# Nanobody design against a RelE/ParE family toxin

The target is a type II toxin-antitoxin system RelE/ParE family toxin from Alphaproteobacteria.

Target sequence: MGYRFSEQALNDADALYQSSLDQFGPRAAERYFAFMLNAAQFAADHPLASPERTGSSIPLRVRYFGAHLLVYQTVEGGIVIQRIFHQNQDWFDLL

Starting nanobody, numbered sequentially along the chain: QVKLEESGGGLVQAGGSLRLSCAASGSISSSLLIGWFRQAPGKEREFVADIDWSDGSTYYADSVKGRFTIYRDNYKNTVYLQMNSLKPEDTAVYYCNAADVRELSGYWGQGTQVTVSS

Structure prediction before any mutation:
């Protein structure tokens, strides 16, 4: 029922936070980060609510928030957030 | 969509005051943060202050606290930046910015020059 961020997801989150800070200021960055964490918690509470993406060697699922998405994998006791992408990226090719 | 038009820049001596205005038009939602950034020559653009359109709360960069005041006029959809006790370090182009926190998207004005002479 919990979530963890992979090392790559932590790097993705940091890059998103820094770009948000630079473009929109501290309060926008903090509030959007809270939206991201709420999406991560929702995915942890409902790990099978998002459809599995076919075509990868590992079962991966996607949870959208705002203009972004979390790519996660279910694990014993919760989920691991593997990546964070903008919805307009070719994110499937980047996995 | 939100459009932003800045005004009120100019030349002022150190210790003086200026008031910047940012007129917002278009689809103004309660999720907007409207505020100001500034960019001095040869420096990165930096945050100055913003106001939350939903509750009127404000936030300031440390470098301007106690000297600058951001406030709004709900009838005119206008945000003001009152700049007091101006220093030469405040010399910059000041940009109005509106951030939609839900979509992490934003709108920028064209900028207005503030020059503080010693």
């Amino acid at each position: 029922m919990g979530y963890r961020f992979s090392e790559q997801a932590l790097n993705d989150a940091d890059a998103l936070y820094q770009s948000s800070l630079d473009q929109f200021g501290p309060r926008a960055a903090e509030r959007y980060f809270a939206f991201m964490l709420n999406a991560a918690q929702f995915a942890a509470d409902h790990p099978l609510a998002s459809p599995e993406r076919t075509g990868s060697s590992i079962p991966l699922r996607v949870r959208y928030f705002g203009a972004h998405l979390l790519v996660y994998q279910t694990v014993e006791g919760g989920i691991v957030i593997q990546r964070i992408f903008h919805q307009n990226q070719d994110w499937f090719d980047l996995l | 969509q939100v459009k932003l038009e800045e005004s009120g820049g100019g030349l002022v001596q150190a210790g003086g005051s200026l008031r910047l205005s940012c007129a917002a038009s278009g689809s103004i939602s309660s999720s907007l943060l409207i505020g100001w950034f500034r960019q001095a020559p040869g420096k990165e653009r930096e945050f100055v202050a913003d106001i939350d359109w939903s509750d009127g709360s404000t936030y300031y960069a440390d470098s301007v606290k106690g000297r600058f005041t951001i406030y709004r006029d709900n009838y005119k959809n206008t945000v003001y930046l009152q700049m007091n006790s101006l220093k030469p370090e405040d010399t910059a182009v000041y940009y109005c910015n509106a951030a939609d926190v839900r979509e992490l998207s934003g709108y920028w004005g064209q900028g207005t020059q503030v020059t503080v002479s010693s």

Every complex here is a computed model, and every binding outcome is a prediction, not a measurement.

## CDR2 and its surroundings

Problem 1. The starting nanobody is the incumbent, the best design so far. What does the replacement D52N in its CDR2 do?

Solution. Predicted affinity is lower. The binder's D52 forms a salt bridge with target R31, whereas neutral N52 hydrogen-bonds to target E30 in a different pose. Because the pose changes too, the lost charge may not be the whole explanation. The incumbent stays.

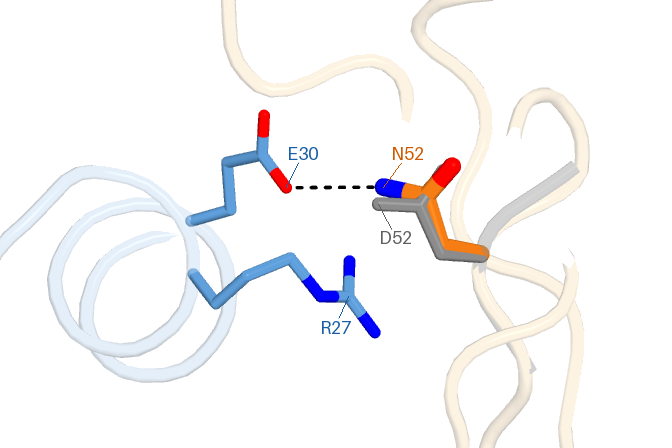
D52N beside target R27 and E30, with the old binder laid onto the new pose, the old side chain gray, the new one orange and target residues blue. Throughout, dashed lines are the polar contacts of just the one model drawn; the description keeps to bonds found in a majority of the models.

Problem 2. How does the nanobody fare with D50R+T58A, both in CDR2?

Solution. Predicted binding is greatly reduced, and the pair is dropped. In the incumbent, D50 makes a salt bridge with target R27, which the binder's T58 only grazes. An arginine at 50 would set positive charge against positive charge. That is a plausible cause, but the variant has no reliable pose and neither replacement is tested alone.

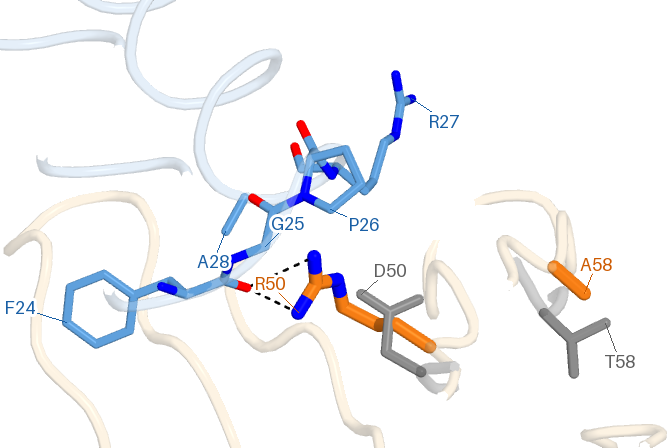
D50R+T58A with target residues F24 through A28.

Problem 3. What happens with D52S in CDR2?

Solution. Predicted binding is essentially unchanged, so D52 is kept. The pose shifts, and serine makes only faint contact with target R27, E30 and R31. The salt bridge to R31 thus appears dispensable in at least one arrangement. The contacts do not explain why serine fares better than asparagine.

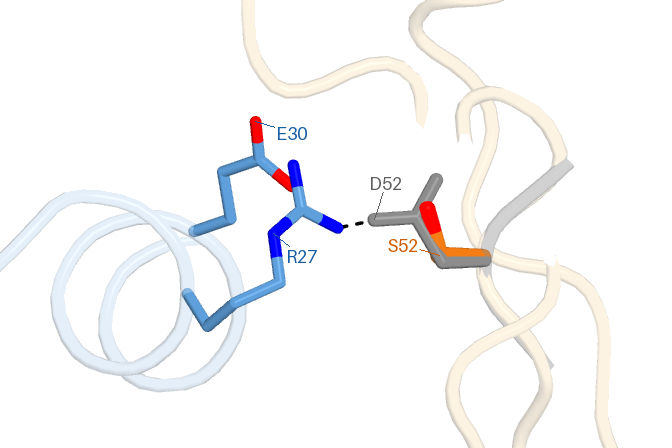
D52S near target R27 and E30, with the old binder laid onto the new pose.

Problem 4. What is the effect of S57W, also in CDR2?

Solution. The variant is predicted to bind more weakly and is set aside. The binder's S57 hydrogen-bonds to target R27 through both backbone and side chain. Tryptophan retains only the backbone bond, suggesting that its large ring does not make up for the small hydroxyl.

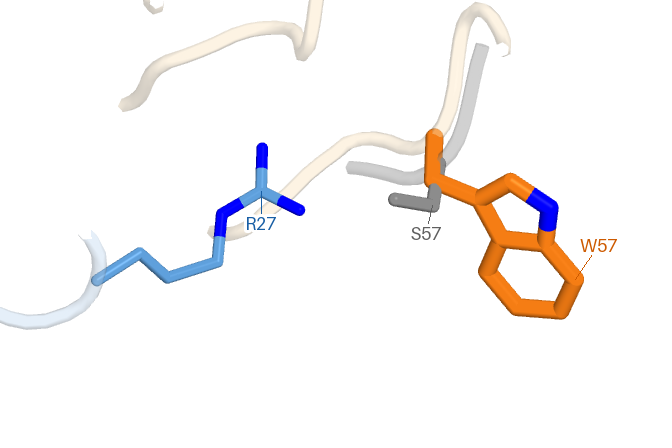
S57W next to target R27.

Problem 5. How does L33N+Y59F, spanning CDR1 and CDR2, compare with the incumbent?

Solution. Predicted affinity is much lower, and the incumbent stands. Its L33 rests against target R27 and A28, and its Y59 against target P26 and R27. The pair makes one nonpolar side chain polar and strips the hydroxyl from a ring. With no dependable model of the complex, either or both could be responsible.

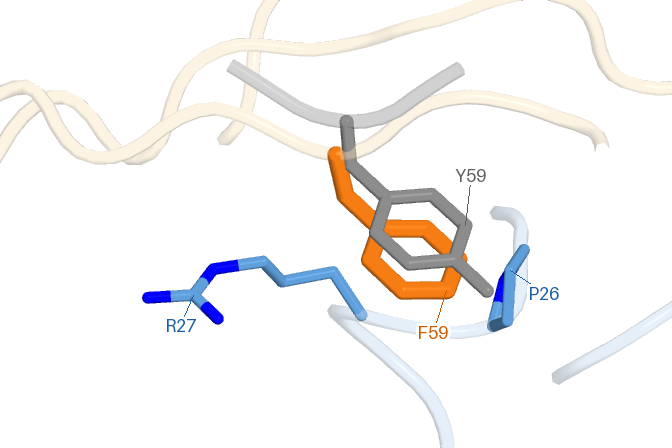
The Y59F replacement with target P26 and R27.

## CDR3 and the neighbouring loops

Problem 6. What follows from R102L+S105Y in CDR3?

Solution. Predicted binding is improved, and this variant becomes the incumbent. The binder's R102 lies against target F35, while L102 only brushes target Y32, F35 and G66. Position 105 skims target F24 as either serine or tyrosine. Removing a charge beside an aromatic surface might help, but the contacts show no clear gain, and this round cannot separate the replacements.

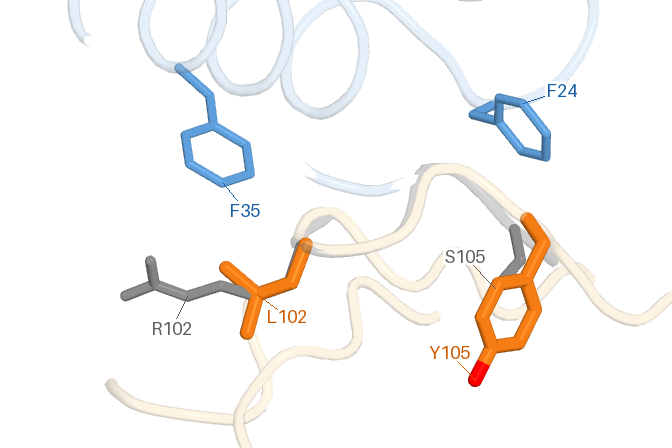
R102L+S105Y with target F24 and F35.

Problem 7. What do the CDR1 and CDR3 replacements L33Y+L104I do together?

Solution. The predicted effect is strongly negative, so neither is kept. The binder's L33 meets target R27 and A28, and its L104 nestles against target S20, F24 and Y32. A larger ring at 33 or branching closer to the backbone at 104 could spoil the fit, though the pose is too uncertain to tell.

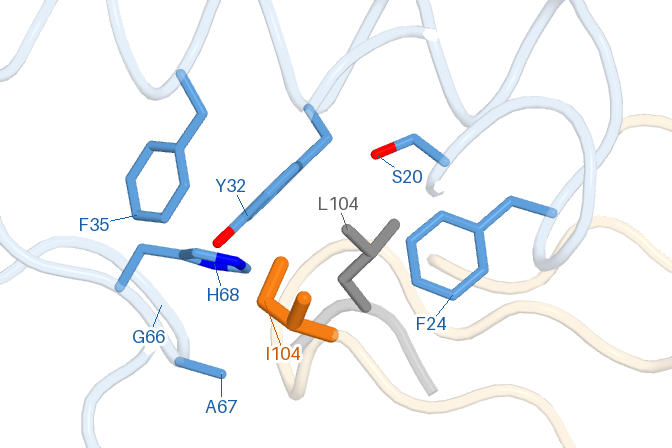
The L104I replacement among target S20, F24, Y32, F35 and G66 through H68.

Problem 8. How does the incumbent respond to A99F in CDR3?

Solution. It is predicted to bind far more weakly, and A99 stays. This alanine sits against target F24. Phenylalanine adds considerable bulk, which the loop in this design may be unable to accommodate. No trustworthy pose emerges to confirm that reading.

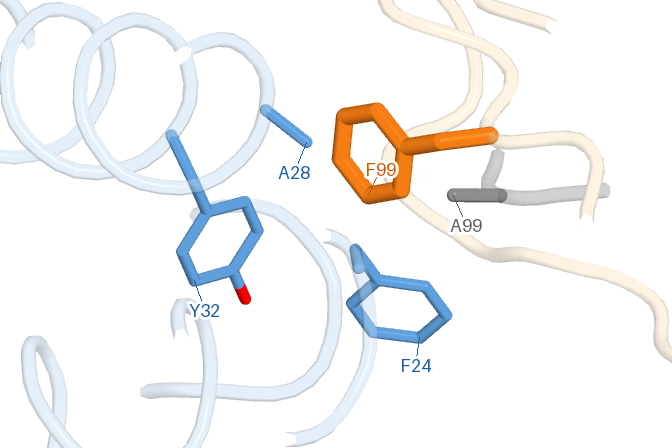
A99F with target F24, A28 and Y32.

Problem 9. What comes of I51L in CDR2?

Solution. Predicted affinity is about the same, and the incumbent keeps I51. Both side chains make only glancing contact with target R27. Exchanging one nonpolar isomer for another seems to matter little at a position so lightly engaged.

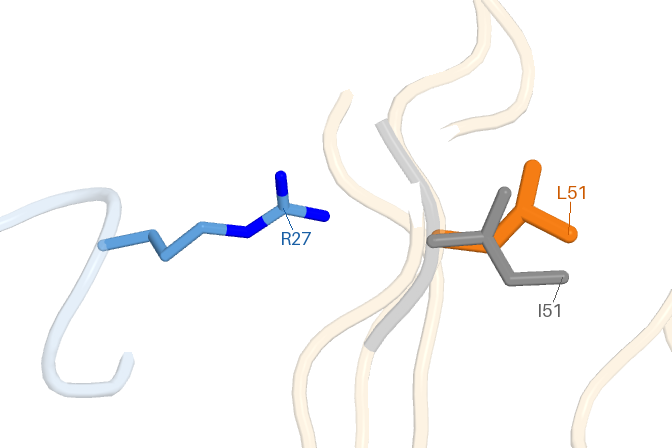
I51L near target R27.

Problem 10. How does A99L in CDR3 fare?

Solution. Predicted binding is sharply reduced, so the round changes nothing. Leucine keeps alanine's contact with target F24 and reaches target A28. Elsewhere in the binder, V101 loses A28 and L102 settles against target F35. The loop's packing appears to be redistributed, but these contacts alone do not account for so large a drop.

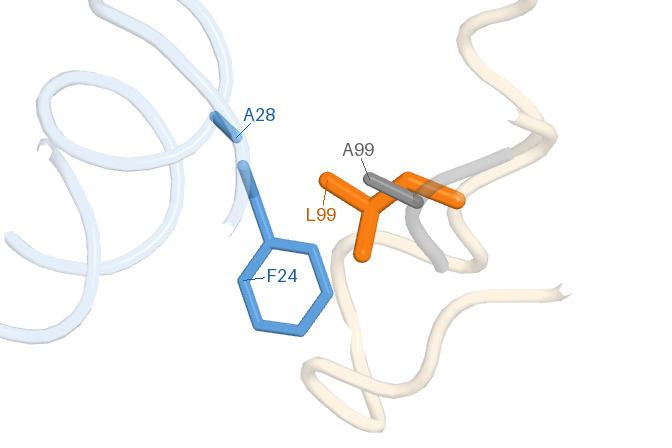
A99L beside target F24 and A28.

Problem 11. What does Y105R in CDR3 change?

Solution. The predicted effect is roughly neutral, and Y105 is retained. Arginine, like tyrosine, scarcely reaches target F24. Such different side chains performing alike suggests that position 105 contributes little directly to the interface.

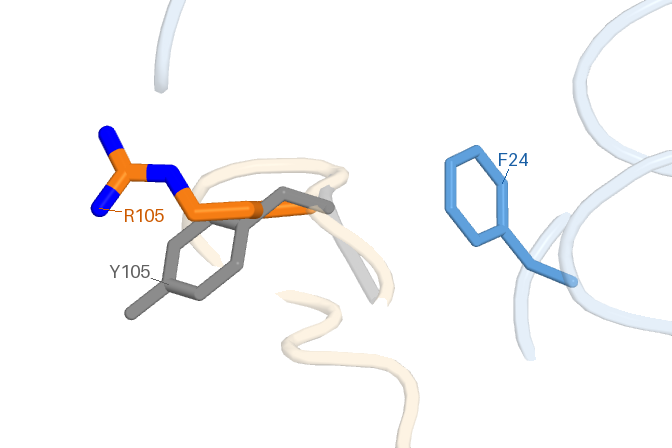
Y105R near target F24.

## CDR2 at the target's arginines

Problem 12. What is the result of D52G?

Solution. Predicted affinity is far lower, and D52 remains. The salt bridge with target R31 disappears, leaving only a slight touch on target R27. Serine gave up that bridge without penalty in the starting design, so charge alone is an incomplete explanation. Glycine may also loosen the loop, or the intervening CDR3 replacements may alter what is tolerated.

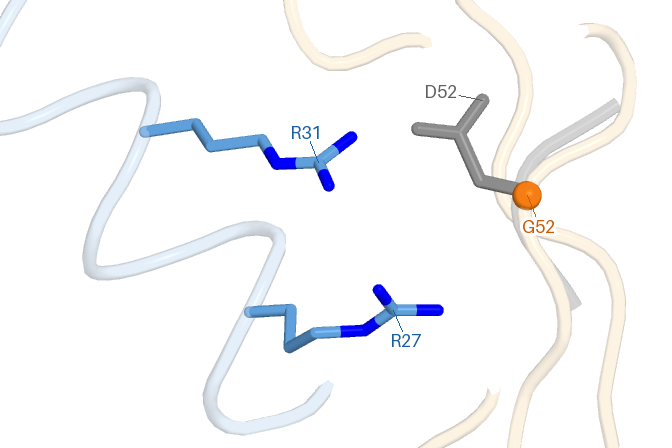
D52G with target R27 and R31.

Problem 13. How does S57R compare with the incumbent?

Solution. Predicted binding is reduced, and the replacement is discarded. As with tryptophan, the backbone hydrogen bond to target R27 survives and the side-chain bond is lost. Arginine also brings like charge near R27, but the loss shared by both variants points to the serine hydroxyl as the useful feature.

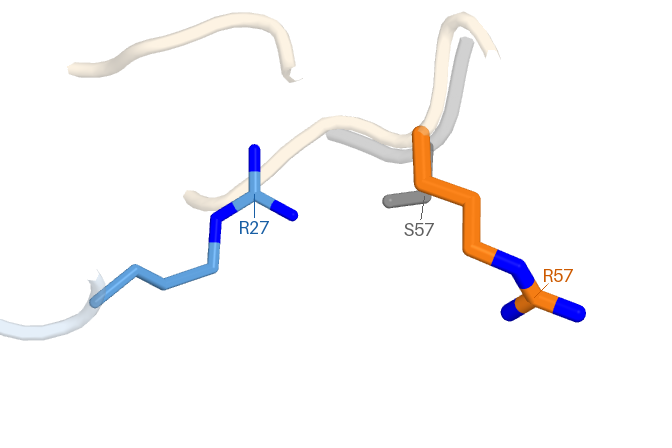
S57R next to target R27.

## The nonpolar and aromatic contacts

Problem 14. What happens when CDR3 receives L104Y?

Solution. The variant is predicted to bind more tightly and takes over as incumbent. Leucine contacts target S20, F24 and Y32. Tyrosine keeps F24 and Y32, extends to target L16, A67 and H68, and hydrogen-bonds to target S19 and S20. The binder's V101 also gains target Y32, and its L102 closes against target F35. A broad ring with a polar tip seems well suited to this mixed aromatic and polar pocket.

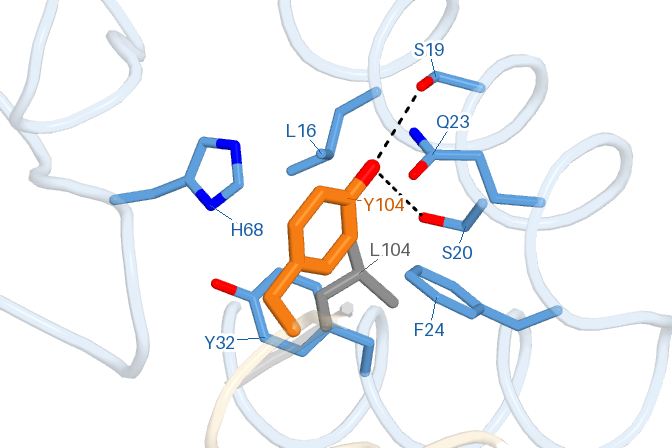
L104Y among target L16, S19, S20, Q23, F24, Y32 and H68.

Problem 15. What does L33P in CDR1 do?

Solution. The predicted effect is negative and large, so L33 stays. Leucine's packing against target R27 and A28 gives way to faint contact with target A28 and R31, and framework F47 loses target G25. New hydrogen bonds form from the binder's N97 to the backbone of target Q23, and from its Y104 to the backbone of target L16 and S20. They apparently cannot offset proline's shorter reach and constrained backbone.

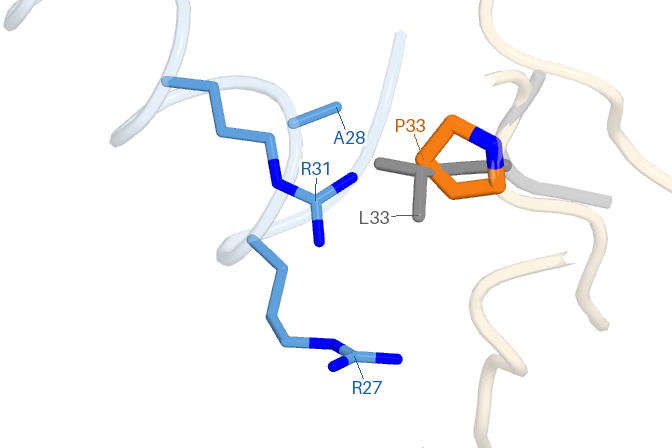
L33P with target R27, A28 and R31.

Problem 16. How does the incumbent fare with Y104T in CDR3?

Solution. Predicted affinity is much lower, and tyrosine is kept. Threonine contacts target Y32, G66 and A67 but loses target L16, F24 and H68, along with the hydrogen bonds to S19 and S20. It has a hydroxyl, yet it is probably too short to deliver that group to the serines or fill the pocket.

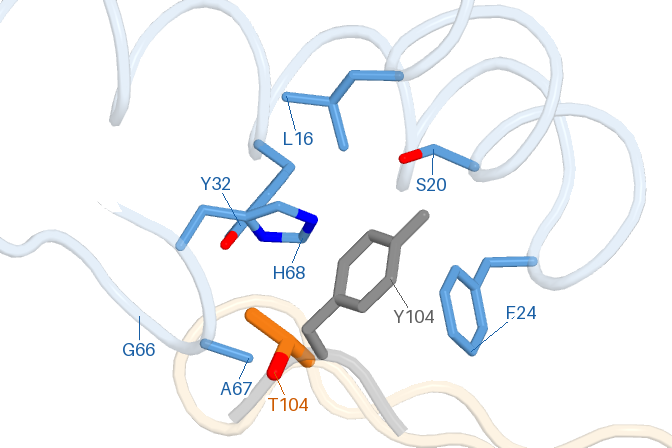
Y104T among target L16, S20, F24, Y32 and G66 through H68.

Problem 17. What is the effect of L33N+Y59K, in CDR1 and CDR2?

Solution. This variant is predicted to bind much more weakly and is dropped. No reliable pose shows what becomes of L33's contacts with target R27 and A28, or Y59's with target P26 and R27. Lysine replaces a flat ring with positive charge near R27, which may be unfavorable. However, L33N is shared with round 5 and could underlie both results.

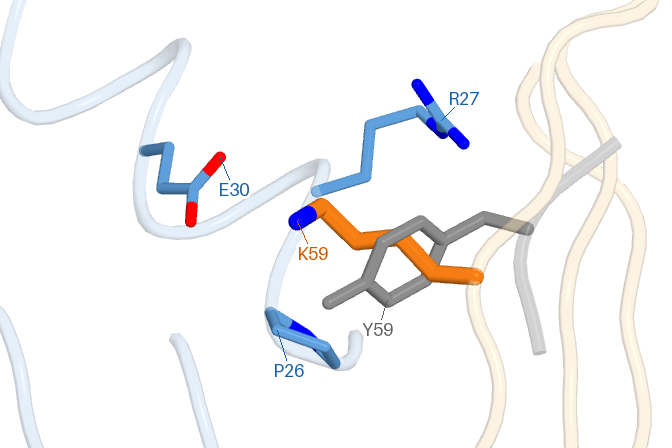
The Y59K replacement with target P26, R27 and E30.

Problem 18. What follows from Y104D in CDR3?

Solution. Predicted binding is reduced, and the incumbent holds. Aspartate keeps a hydrogen bond to target S20 and contact with target Y32 and H68, but gives up L16, S19, F24 and A67. The binder's V101 also loses Y32. The surviving S20 bond may explain why the drop is smaller than with threonine, although neither short side chain covers the surface that tyrosine does.

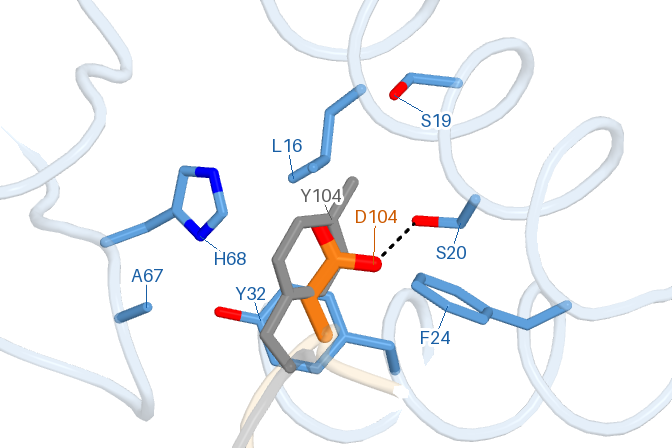
Y104D among target L16, S19, S20, F24, Y32, A67 and H68.

Problem 19. What does A99F in CDR3 do in the present incumbent?

Solution. Predicted affinity is higher, and the replacement is adopted. Where alanine meets only target F24, phenylalanine contacts both F24 and A28. In the framework, F37 gains target Q23 and W108 gains target F24. Meanwhile the binder's V101 loses A28, and its Y104 loses the hydrogen bond to S19.

The same replacement was strongly unfavorable in round 8, and the two backgrounds differ only by L104Y. Tyrosine at 104 may hold CDR3 so that another ring can fit beside target F24. A replacement's value can depend on its neighbours.

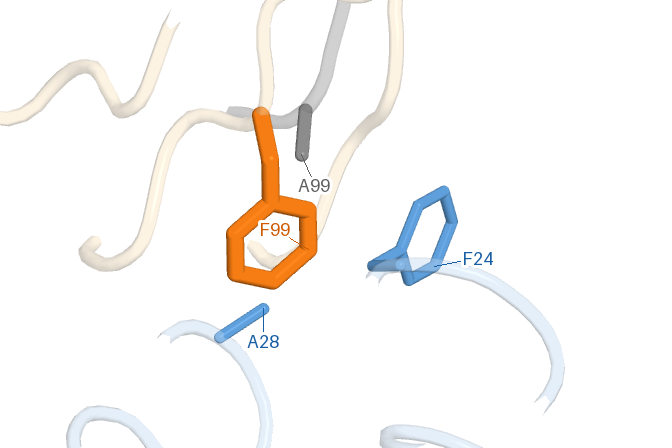
A99F beside target F24 and A28.

## What the target wants

The best design carries A99F+R102L+L104Y+S105Y. It has a confidently modelled interface and is predicted to bind far more tightly than the starting nanobody.

Final sequence: QVKLEESGGGLVQAGGSLRLSCAASGSISSSLLIGWFRQAPGKEREFVADIDWSDGSTYYADSVKGRFTIYRDNYKNTVYLQMNSLKPEDTAVYYCNAFDVLEYYGYWGQGTQVTVSS

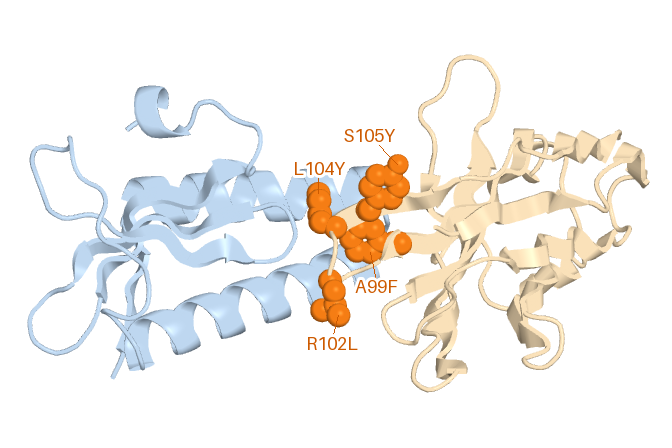
The whole final complex, with the target pale blue, the binder pale orange and side chains that differ from the start as orange spheres.

Around target F24 and Y32, the predictions favor aromatic packing. Binder position 104 does best as tyrosine, which spans the pocket and hydrogen-bonds to target S20; short polar or acidic side chains fall behind. Phenylalanine at 99 is favored with Y104 present, while both phenylalanine and leucine at 99 are disfavored alongside L104. The binder's V101, L102, F37, F47 and W108 supply the surrounding nonpolar contacts.

Around target R27 and R31, the predictions favor keeping the binder's acidic D50 and D52, the small hydroxyl of S57, and the packing of L33 and Y59. The evidence for D50 and Y59 rests on their contacts and on paired replacements. Serine at 52 is tolerated in the starting design, with a different pose, and positions 51 and 105 accept the alternatives tried.

The changes to avoid, by these predictions, are asparagine or glycine at 52, bulky side chains at 57, proline at 33 and, less certainly, added positive charge facing target R27.